# Antibody Fv variants against a ribosomal subunit interface protein

The target was the ribosomal subunit interface protein of Candidatus Woesearchaeota.

Target sequence (residues unprefixed): MMIHMEQIKIIGIKELDDKEVETVNRLAKEYYGKIQRAIKNLTSVVMHIKSYEKTGNRKKYSVSLKVVAPTRTFDSKAAEWELAKALHMAFNKVERMIEHRFHD

Starting Fv (heavy chain H:, light chain L:, each numbered sequentially): VH: EVQLVQSGAEVKKPGASVKVSCKASGYTFQDYIMHWVRQAPGQGLEWIGYINLDNLKTTYRRKFQGRVTMTADTSTSTVYMELSSLRSEDTAVYYCARDRFIVLNSWVLAYWGQGTLVTVSS VL: DVQVTQSPSSLSASVGDRVTITCRSSQSFVNSNGDDALSWYLHKPGKAPQLLIYEANSRYSGVPDRFSGSGSGTDFTLTISSLQPEDFATYYCQQSDPNSVTFGQGTKVEIK

A model of the two together, with the target as the first chain:
């Protein structure tokens, strides 16, 4: 089965280094496929990634998602010190919202 | 550190085939698309096609359709490009190149192999 | 088929000069984010090409500030603000859609 990524926008990727870009590439592919299978007639996914430098060289990442379906929009946001964790958390929140919406 | 290491130079006669390898390291091999690009002496860069390492599907420039075959061995993280029915105009340096980011549906060739010279002469 | 044409085909310049190279494509293509799918590369004999600019105006990691890209749609420009000795090379623009990659014919920048 081939997953097509035509309807995903990823804003903020230009501010990421090469390893961070590889993380986004991998996780966006994985989760977009899951969401597309869970939502009939998925319209779009928009992801915003921001990073904030904090004291002591650490970066904190904020990931926001907007998932649009014909009758409803699902929104989530997560902020974490690890990009992969922020991505996982933002997507998992949307997946739980989708499950609750359609699990009745 | 993404690295693409290609096989050595080849000398071939017209009508033969050549198979160039590109061994990848430093990243998750199946997450990306691998492109092949060549440059003949005195000419510009010419795209040949790509292979998607997730599903092994290929897309070839029309000019090469029927003469090129791209394959991969995921256990060794190696991509192969085979060009058949060689002619003197196929003399070129052949490069493998990995895209930067595939989810935006456009190809940016951020990482390149060192190149493989293929010489076709009688 | 997409056609990509660079201008000029070659130029002679001195260290410190401002160099401008143009790229025109027969079709416009934007990626999923709406950014122009147009990149610039530097290529020296005996070495692999190097990515300089992607999405028309974004500098790739490690590329010096003197390189900048501009333009949109079908008309694009690479500018080198102050040419350095290591910048004498051939430059290529490249456009893509999901099924094809097209390079311009190249612009050779030679020492005057």
């Amino acid at each position: 089965m081939m997953i097509h990524m035509e309807q995903i926008k990823i804003i903020g990727i230009k501010e990421l280094d090469d390893k961070e870009v590889e993380t986004v590439n991998r996780l966006a592919k994985e989760y977009y496929g899951k969401i597309q299978r869970a939502i009939k007639n998925l319209t779009s996914v928009v992801m915003h990634i921001k990073s904030y430098e904090k004291t002591g060289n650490r970066k904190k990442y904020s990931v926001s998602l907007k998932v649009v379906a014909p009758t409803r929009t699902f929104d989530s946001k997560a902020a974490e010190w690890e990009l992969a964790k922020a991505l996982h958390m933002a997507f998992n929140k949307v997946e739980r919202m989708i499950e609750h919406r359609f699990h009745d | 550190e993404v690295q693409l290491v290609q096989s050595g130079a080849e000398v071939k006669k017209p009508g033969a085939s050549v198979k160039v390898s590109c061994k990848a390291s430093g990243y998750t091999f199946q997450d990306y698309i691998m492109h092949w690009v060549r440059q003949a002496p005195g000419q510009g860069l010419e795209w040949i096609g790509y292979i998607n390492l997730d599903n092994l599907k290929t897309t070839y420039r029309r000019k090469f359709q029927g003469r090129v075959t791209m394959t991969a061995d995921t256990s060794t993280s190696t991509v192969y490009m085979e060009l058949s029915s060689l002619r003197s105009e196929d003399t070129a340096v052949y490069y493998c190149a990995r895209d930067r980011f595939i989810v935006l549906n456009s190809w940016v060739l951020a990482y390149w192999g060192q190149g493989t010279l293929v010489t076709v002469s009688s | 088929d997409v056609q990509v044409t660079q201008s000029p085909s070659s130029l002679s310049a001195s260290v410190g000069d401002r160099v401008t190279i143009t790229c025109r494509s027969s079709q416009s293509f934007v990626n999923s984010n709406g950014d122009d799918a147009l990149s610039w590369y530097l290529h020296k004999p005996g070495k692999a090409p190097q990515l300089l600019i992607y999405e028309a105006n974004s500098r790739y990691s490690g590329v010096p500030d003197r390189f900048s890209g501009s333009g949109s749609g079908t008309d694009f420009t690479l500018t080198i603000s102050s040419l350095q000795p290591e910048d004498f090379a051939t430059y290529y623009c490249q456009q893509s859609d999901p099924n094809s990659v097209t390079f311009g014919q190249g612009t050779k920048v030679e020492i005057k």

Nothing was measured in the lab; structures and outcomes alike were computer predictions.

Trial 1. Changing D to P at position H:54 and Y to Q at L:60 was predicted to be severely damaging. L:Y60 had packed against D18 and hydrogen-bonded to it, while H:D54 only grazed K29. The variant could not be placed reliably, so lost ring packing and a proline-distorted CDR-H2 both remained possible causes.

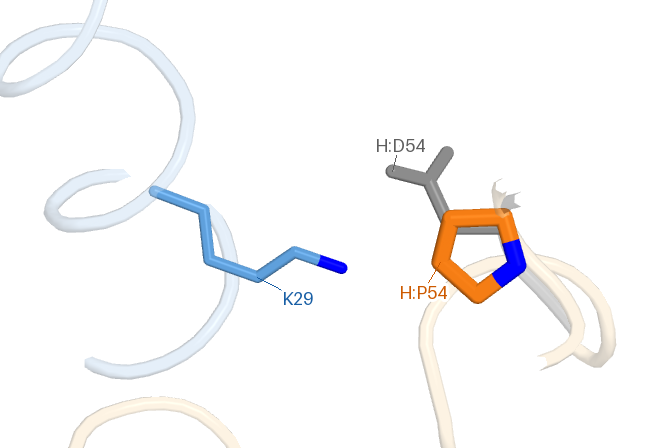
D to P at H:54 near K29, laid onto the parent's pose, with the old side chain gray, the new orange and the target blue. Dashes in these pictures mark polar contacts in a single prediction; the text goes by what most predictions agree on, which may be fewer bonds.

Trial 2. R to H at H:98, with R to W at H:100, was expected to hurt badly. No dependable complex emerged. H:R100 had merely brushed I13, L16 and V21, but H:R98 had formed a salt bridge with E22, which a shorter, mostly neutral histidine would probably not replace.

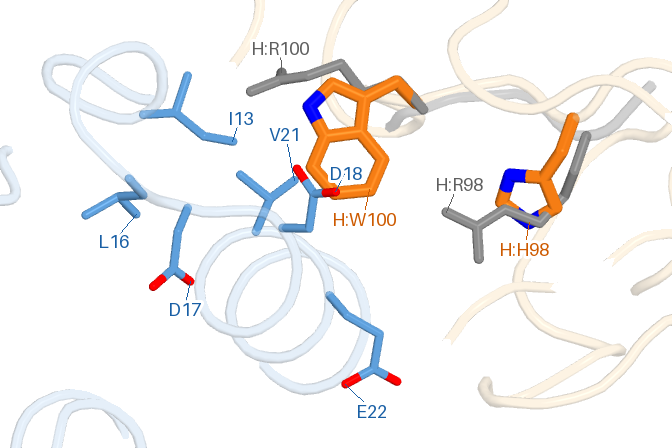
R to H at H:98 and R to W at H:100, with I13, L16, D18, V21 and E22.

Trial 3. With K to T at H:57 and N to L at L:33, the Fv was expected to be a much weaker binder. Its pose was uncertain. H:K57 had made no lasting contact, so suspicion fell on L:N33, whose hydrogen bond to the I10 backbone a leucine side chain could not supply.

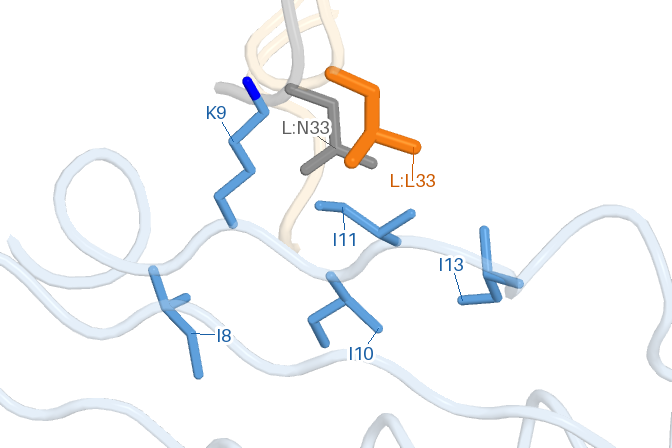
N to L at L:33, beside I8, K9 and I10.

Trial 4. R to Y at H:100 and N to S at H:105 were together predicted to be advantageous. Where arginine had made little contact, tyrosine lay against D18 and V21, hydrogen-bonded to D18 and reached N25 through its backbone. H:Y32 gained hydrogen bonds to E22 and N25, although H:D31 and H:L104 lost contacts. Position H:105 stayed marginal, making the tyrosine, with its ring and polar tip, the likelier contributor. Both changes were carried into the new parent.

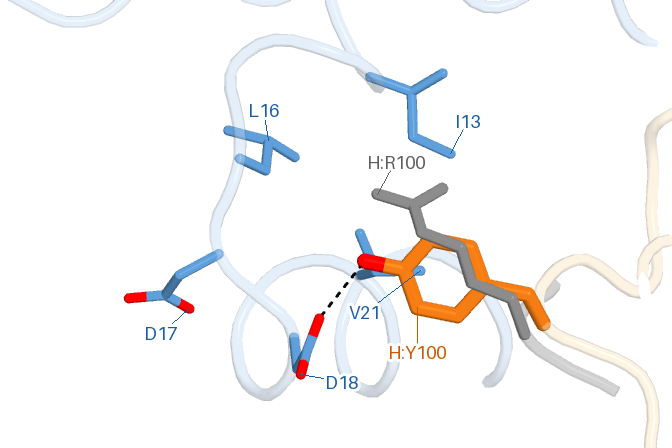
R to Y at H:100, with I13, L16, D18 and V21.

Trial 5. R to N at H:98, alongside F to I at H:101, was predicted to be very damaging. The parent had used these residues to pair with E22 and cover the hydrophobic I13 and V21. Without a trustworthy pose neither could be singled out, though removing H:R98 had again accompanied a large setback.

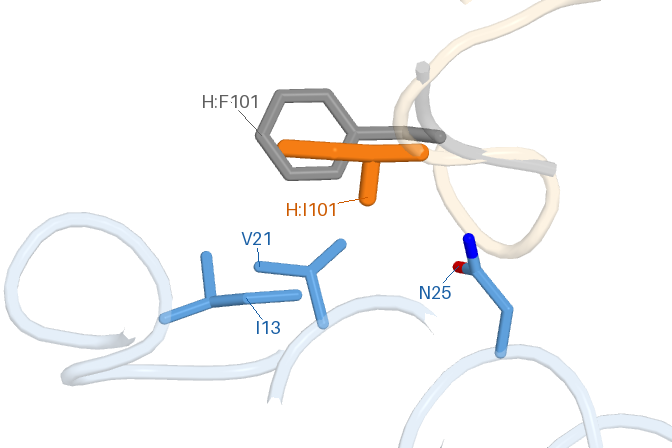
F to I at H:101, near I13, V21 and N25.

Trial 6. Changing F to L at H:101 and P to K at L:98 was predicted to be tolerated. Leucine still met I13 but no longer V21, while lysine turned a peripheral position into a salt bridge with E6. A loss and a gain may have cancelled, or both may have mattered little. The parent was kept.

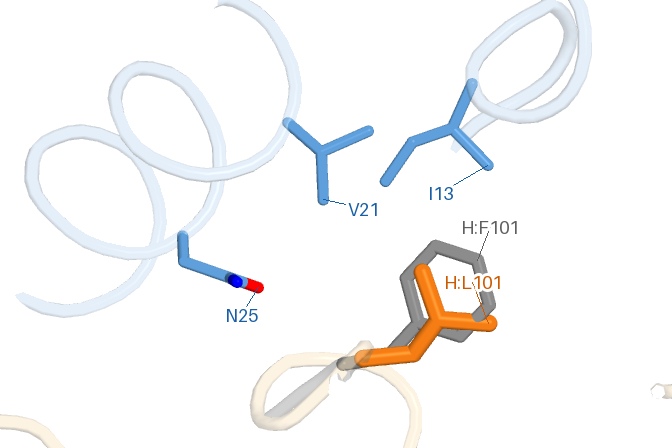
F to L at H:101, near I13, V21 and N25.

Trial 7. N to L at L:33, now with Y to H at L:60, was expected to hurt greatly. Leucine preserved the packing against K9 and I10, and histidine gained a hydrogen bond to D18. However, the bond to the I10 backbone disappeared, as did that from L:S32 to the I8 backbone. Together with trial 3, this suggested that the target strand needed polar partners for its main chain.

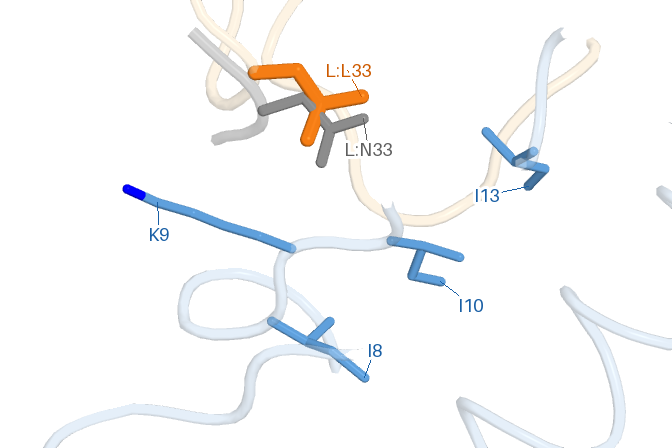
N to L at L:33, with I8, K9, I10 and I13.

Trial 8. The variant with Y to L at H:32 and I to Q at H:102 was expected to be a weaker binder. Leucine gave up the tyrosine's hydrogen bonds to E22 and N25. Glutamine held on to N25 but stopped packing against K29, which also lost its salt bridge to H:D54. Either change could have contributed.

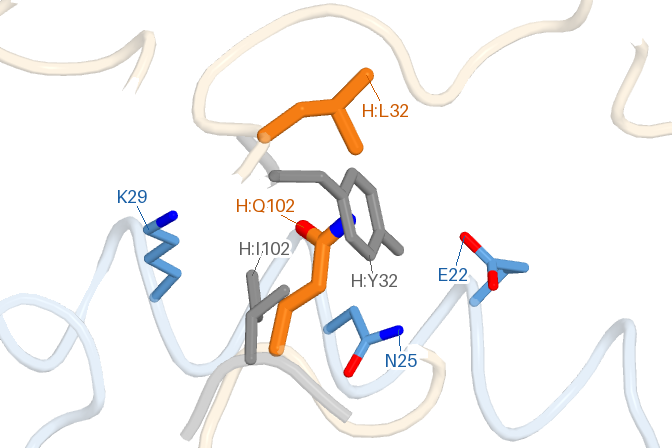
Y to L at H:32 and I to Q at H:102, with E22, N25 and K29.

Trial 9. I to R at H:102 and N to V at L:99 were predicted to be tolerated, and the parent stayed. Arginine retained the backbone bond to N25 and the packing against N25 and K29. It added a salt bridge with E6, perhaps offset by repulsion from the nearby K29. Either residue at L:99 only skimmed I3.

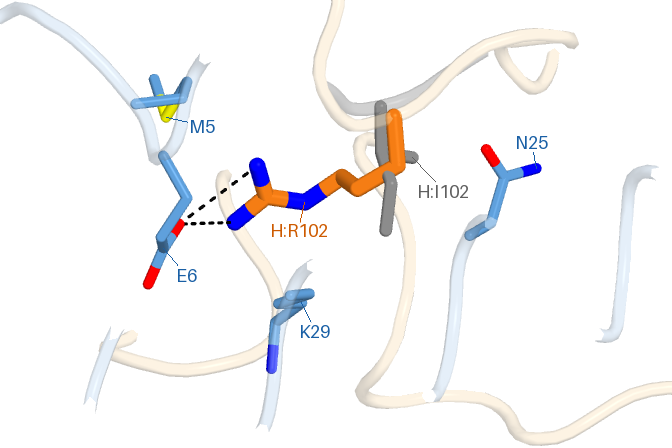
I to R at H:102, among M5, E6, N25 and K29.

Trial 10. On its own, I to V at H:102 was expected neither to help nor to hurt, and was not retained. The smaller side chain lost K29 but kept both the packing and the backbone bond at N25. Packing against K29 from here therefore seemed dispensable.

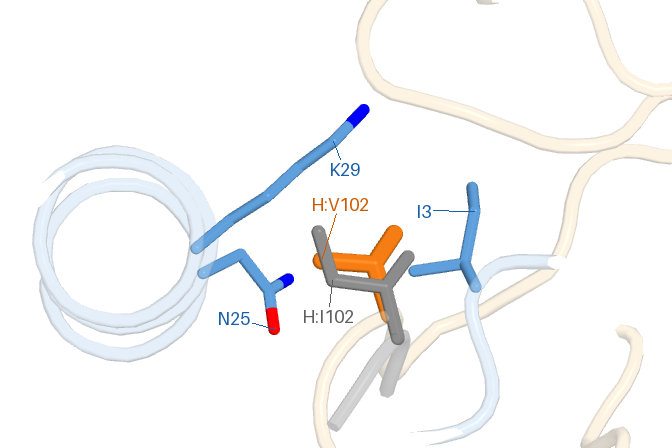
I to V at H:102, with I3, N25 and K29.

Trial 11. F to Y at L:29, combined with Y to D at L:54, was predicted to be damaging. Position L:29 had no stable target contact before or after. The aspartate, despite its complementary charge, scarcely reached K14, while L:E55 lost its salt bridge and L:S58 its hydrogen bond to that lysine. Another acid may have unsettled an already acidic site, or the framework ring may have supported its neighbors.

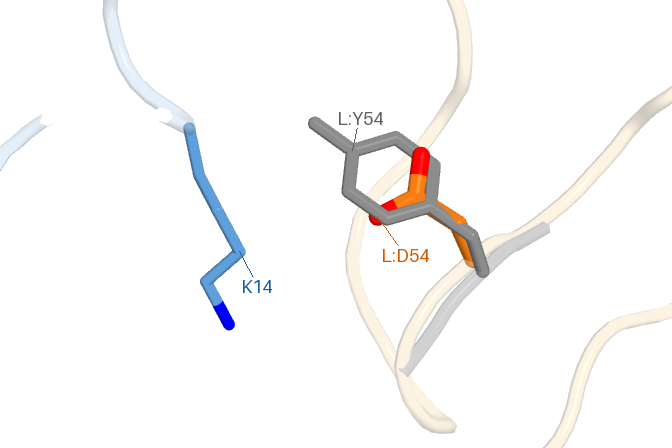
Y to D at L:54, beside K14.

Trial 12. The single change of L to V at H:104 was expected to hurt. Leucine had only glanced off I8, and valine made no persistent contact. Elsewhere, the bond from L:S32 to the I8 backbone went and the contacts around K14 rearranged. So little direct contact did not readily explain the cost; a β-branched residue may have altered the loop's shape.

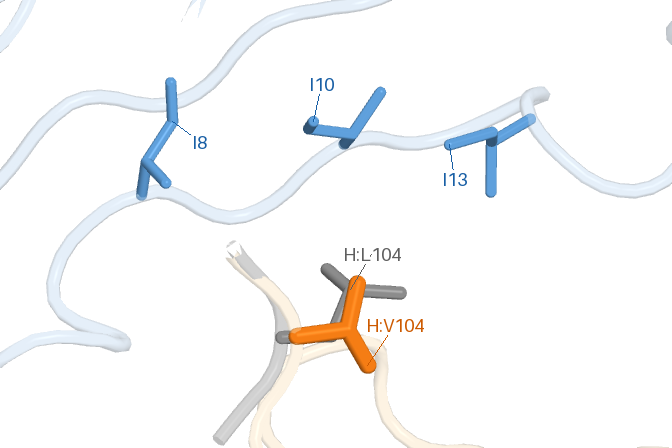
L to V at H:104, near I8, I10 and I13.

Trial 13. With Y to K at H:111 and D to Q at L:35, the Fv was expected to be a weaker binder. Lysine formed a salt bridge with D18, which the tyrosine had hardly contacted. K14, however, lost its salt bridges to both L:D35 and L:E55, and the neutral glutamine simply rested against it. That loss of charge pairing plausibly outweighed the gain.

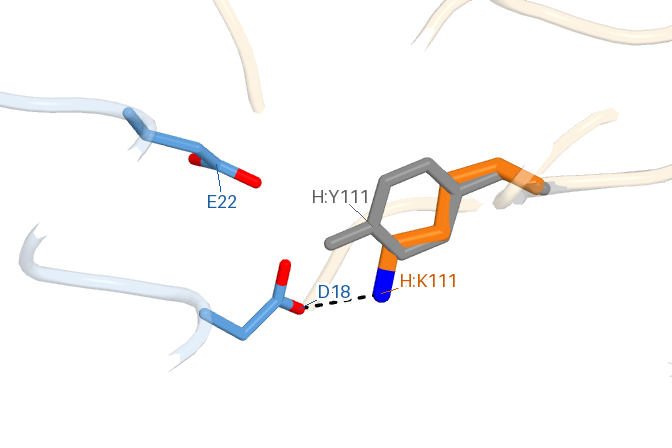
Y to K at H:111, with D18 and E22.

Trial 14. Pairing R to H at H:98 with I to Q at H:102 was predicted to be severely damaging. No reliable pose remained. H:Q102 had preserved the N25 contacts in trial 8, whereas every variant lacking H:R98 had lost a defined pose. This pointed to the E22 salt bridge, although H:98 was never changed alone.

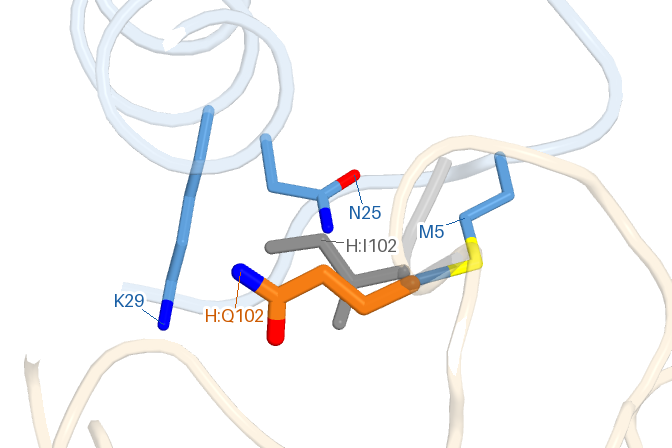
I to Q at H:102, with M5, N25 and K29.

Trial 15. Y to R at L:60, made alone, was expected to help. The parent's tyrosine had only a faint contact with D18, whereas arginine formed a salt bridge, probably because it offered both reach and positive charge. L:N57 gained a hydrogen bond to K14 and L:S61 settled against D17, though some polar contacts went, including the bridge from L:E55 to K14. This variant became the parent.

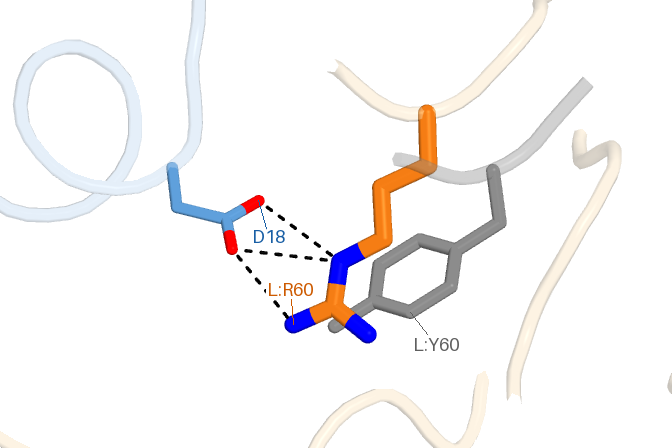
Y to R at L:60, beside D18.

Trial 16. Changing L to F at H:104 and W to H at H:107 was predicted to be advantageous. In the parent, H:L104 had made a backbone bond to the target's H4, and H:W107 had leaned on target residues I3 and H4. Those contacts went, and phenylalanine instead packed against I10 and I13. A larger hydrophobic residue suiting this patch would also fit trial 12, but the histidine's share was not isolated. Both changes were kept.

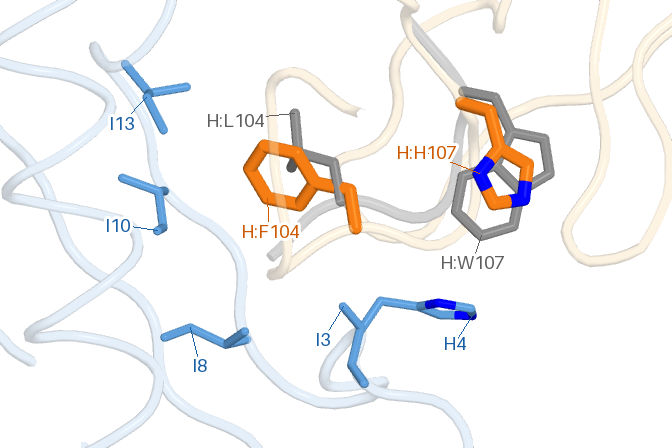
L to F at H:104 and W to H at H:107, with target residues I3, H4, I8, I10 and I13.

The best design came from trial 16 and carried H:Y100, H:F104, H:S105, H:H107 and L:R60. Its interface was modelled with confidence, and it was expected to be a far stronger binder than the start.

Final sequence: VH: EVQLVQSGAEVKKPGASVKVSCKASGYTFQDYIMHWVRQAPGQGLEWIGYINLDNLKTTYRRKFQGRVTMTADTSTSTVYMELSSLRSEDTAVYYCARDYFIVFSSHVLAYWGQGTLVTVSS VL: DVQVTQSPSSLSASVGDRVTITCRSSQSFVNSNGDDALSWYLHKPGKAPQLLIYEANSRRSGVPDRFSGSGSGTDFTLTISSLQPEDFATYYCQQSDPNSVTFGQGTKVEIK

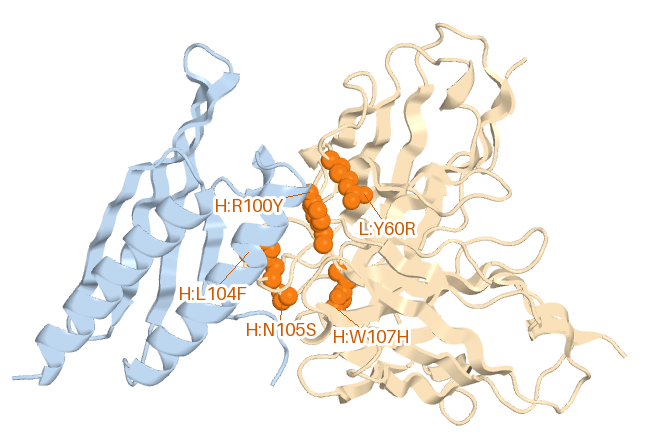
The final complex, with the target pale blue, the binder pale orange and side chains differing from the start as orange spheres.

Overall, the predictions favored a hydrophobic CDR-H3 center surrounded by matched charges. H:Y100, H:F101 and H:F104 covered I10, I13 and V21, with the tyrosine also bonding to D18. Arginines at H:98 and L:60 met E22 and D18, while aspartates met K14 from L:35 and K29 from H:31 and H:54. Hydrogen-bonding side chains appeared preferable at H:32, facing E22 and N25, and at L:33, facing the I10 backbone. Position H:102, which bonded to N25 through its main chain, accepted isoleucine, valine or arginine.

The predictions argued against valine at H:104 and, from paired changes only, against replacing H:R98, putting leucine at L:33 or H:32, neutralizing L:D35 or adding an acid at L:54. A new salt bridge was not always enough to favor a design, and seemed worth judging against the contacts given up with it.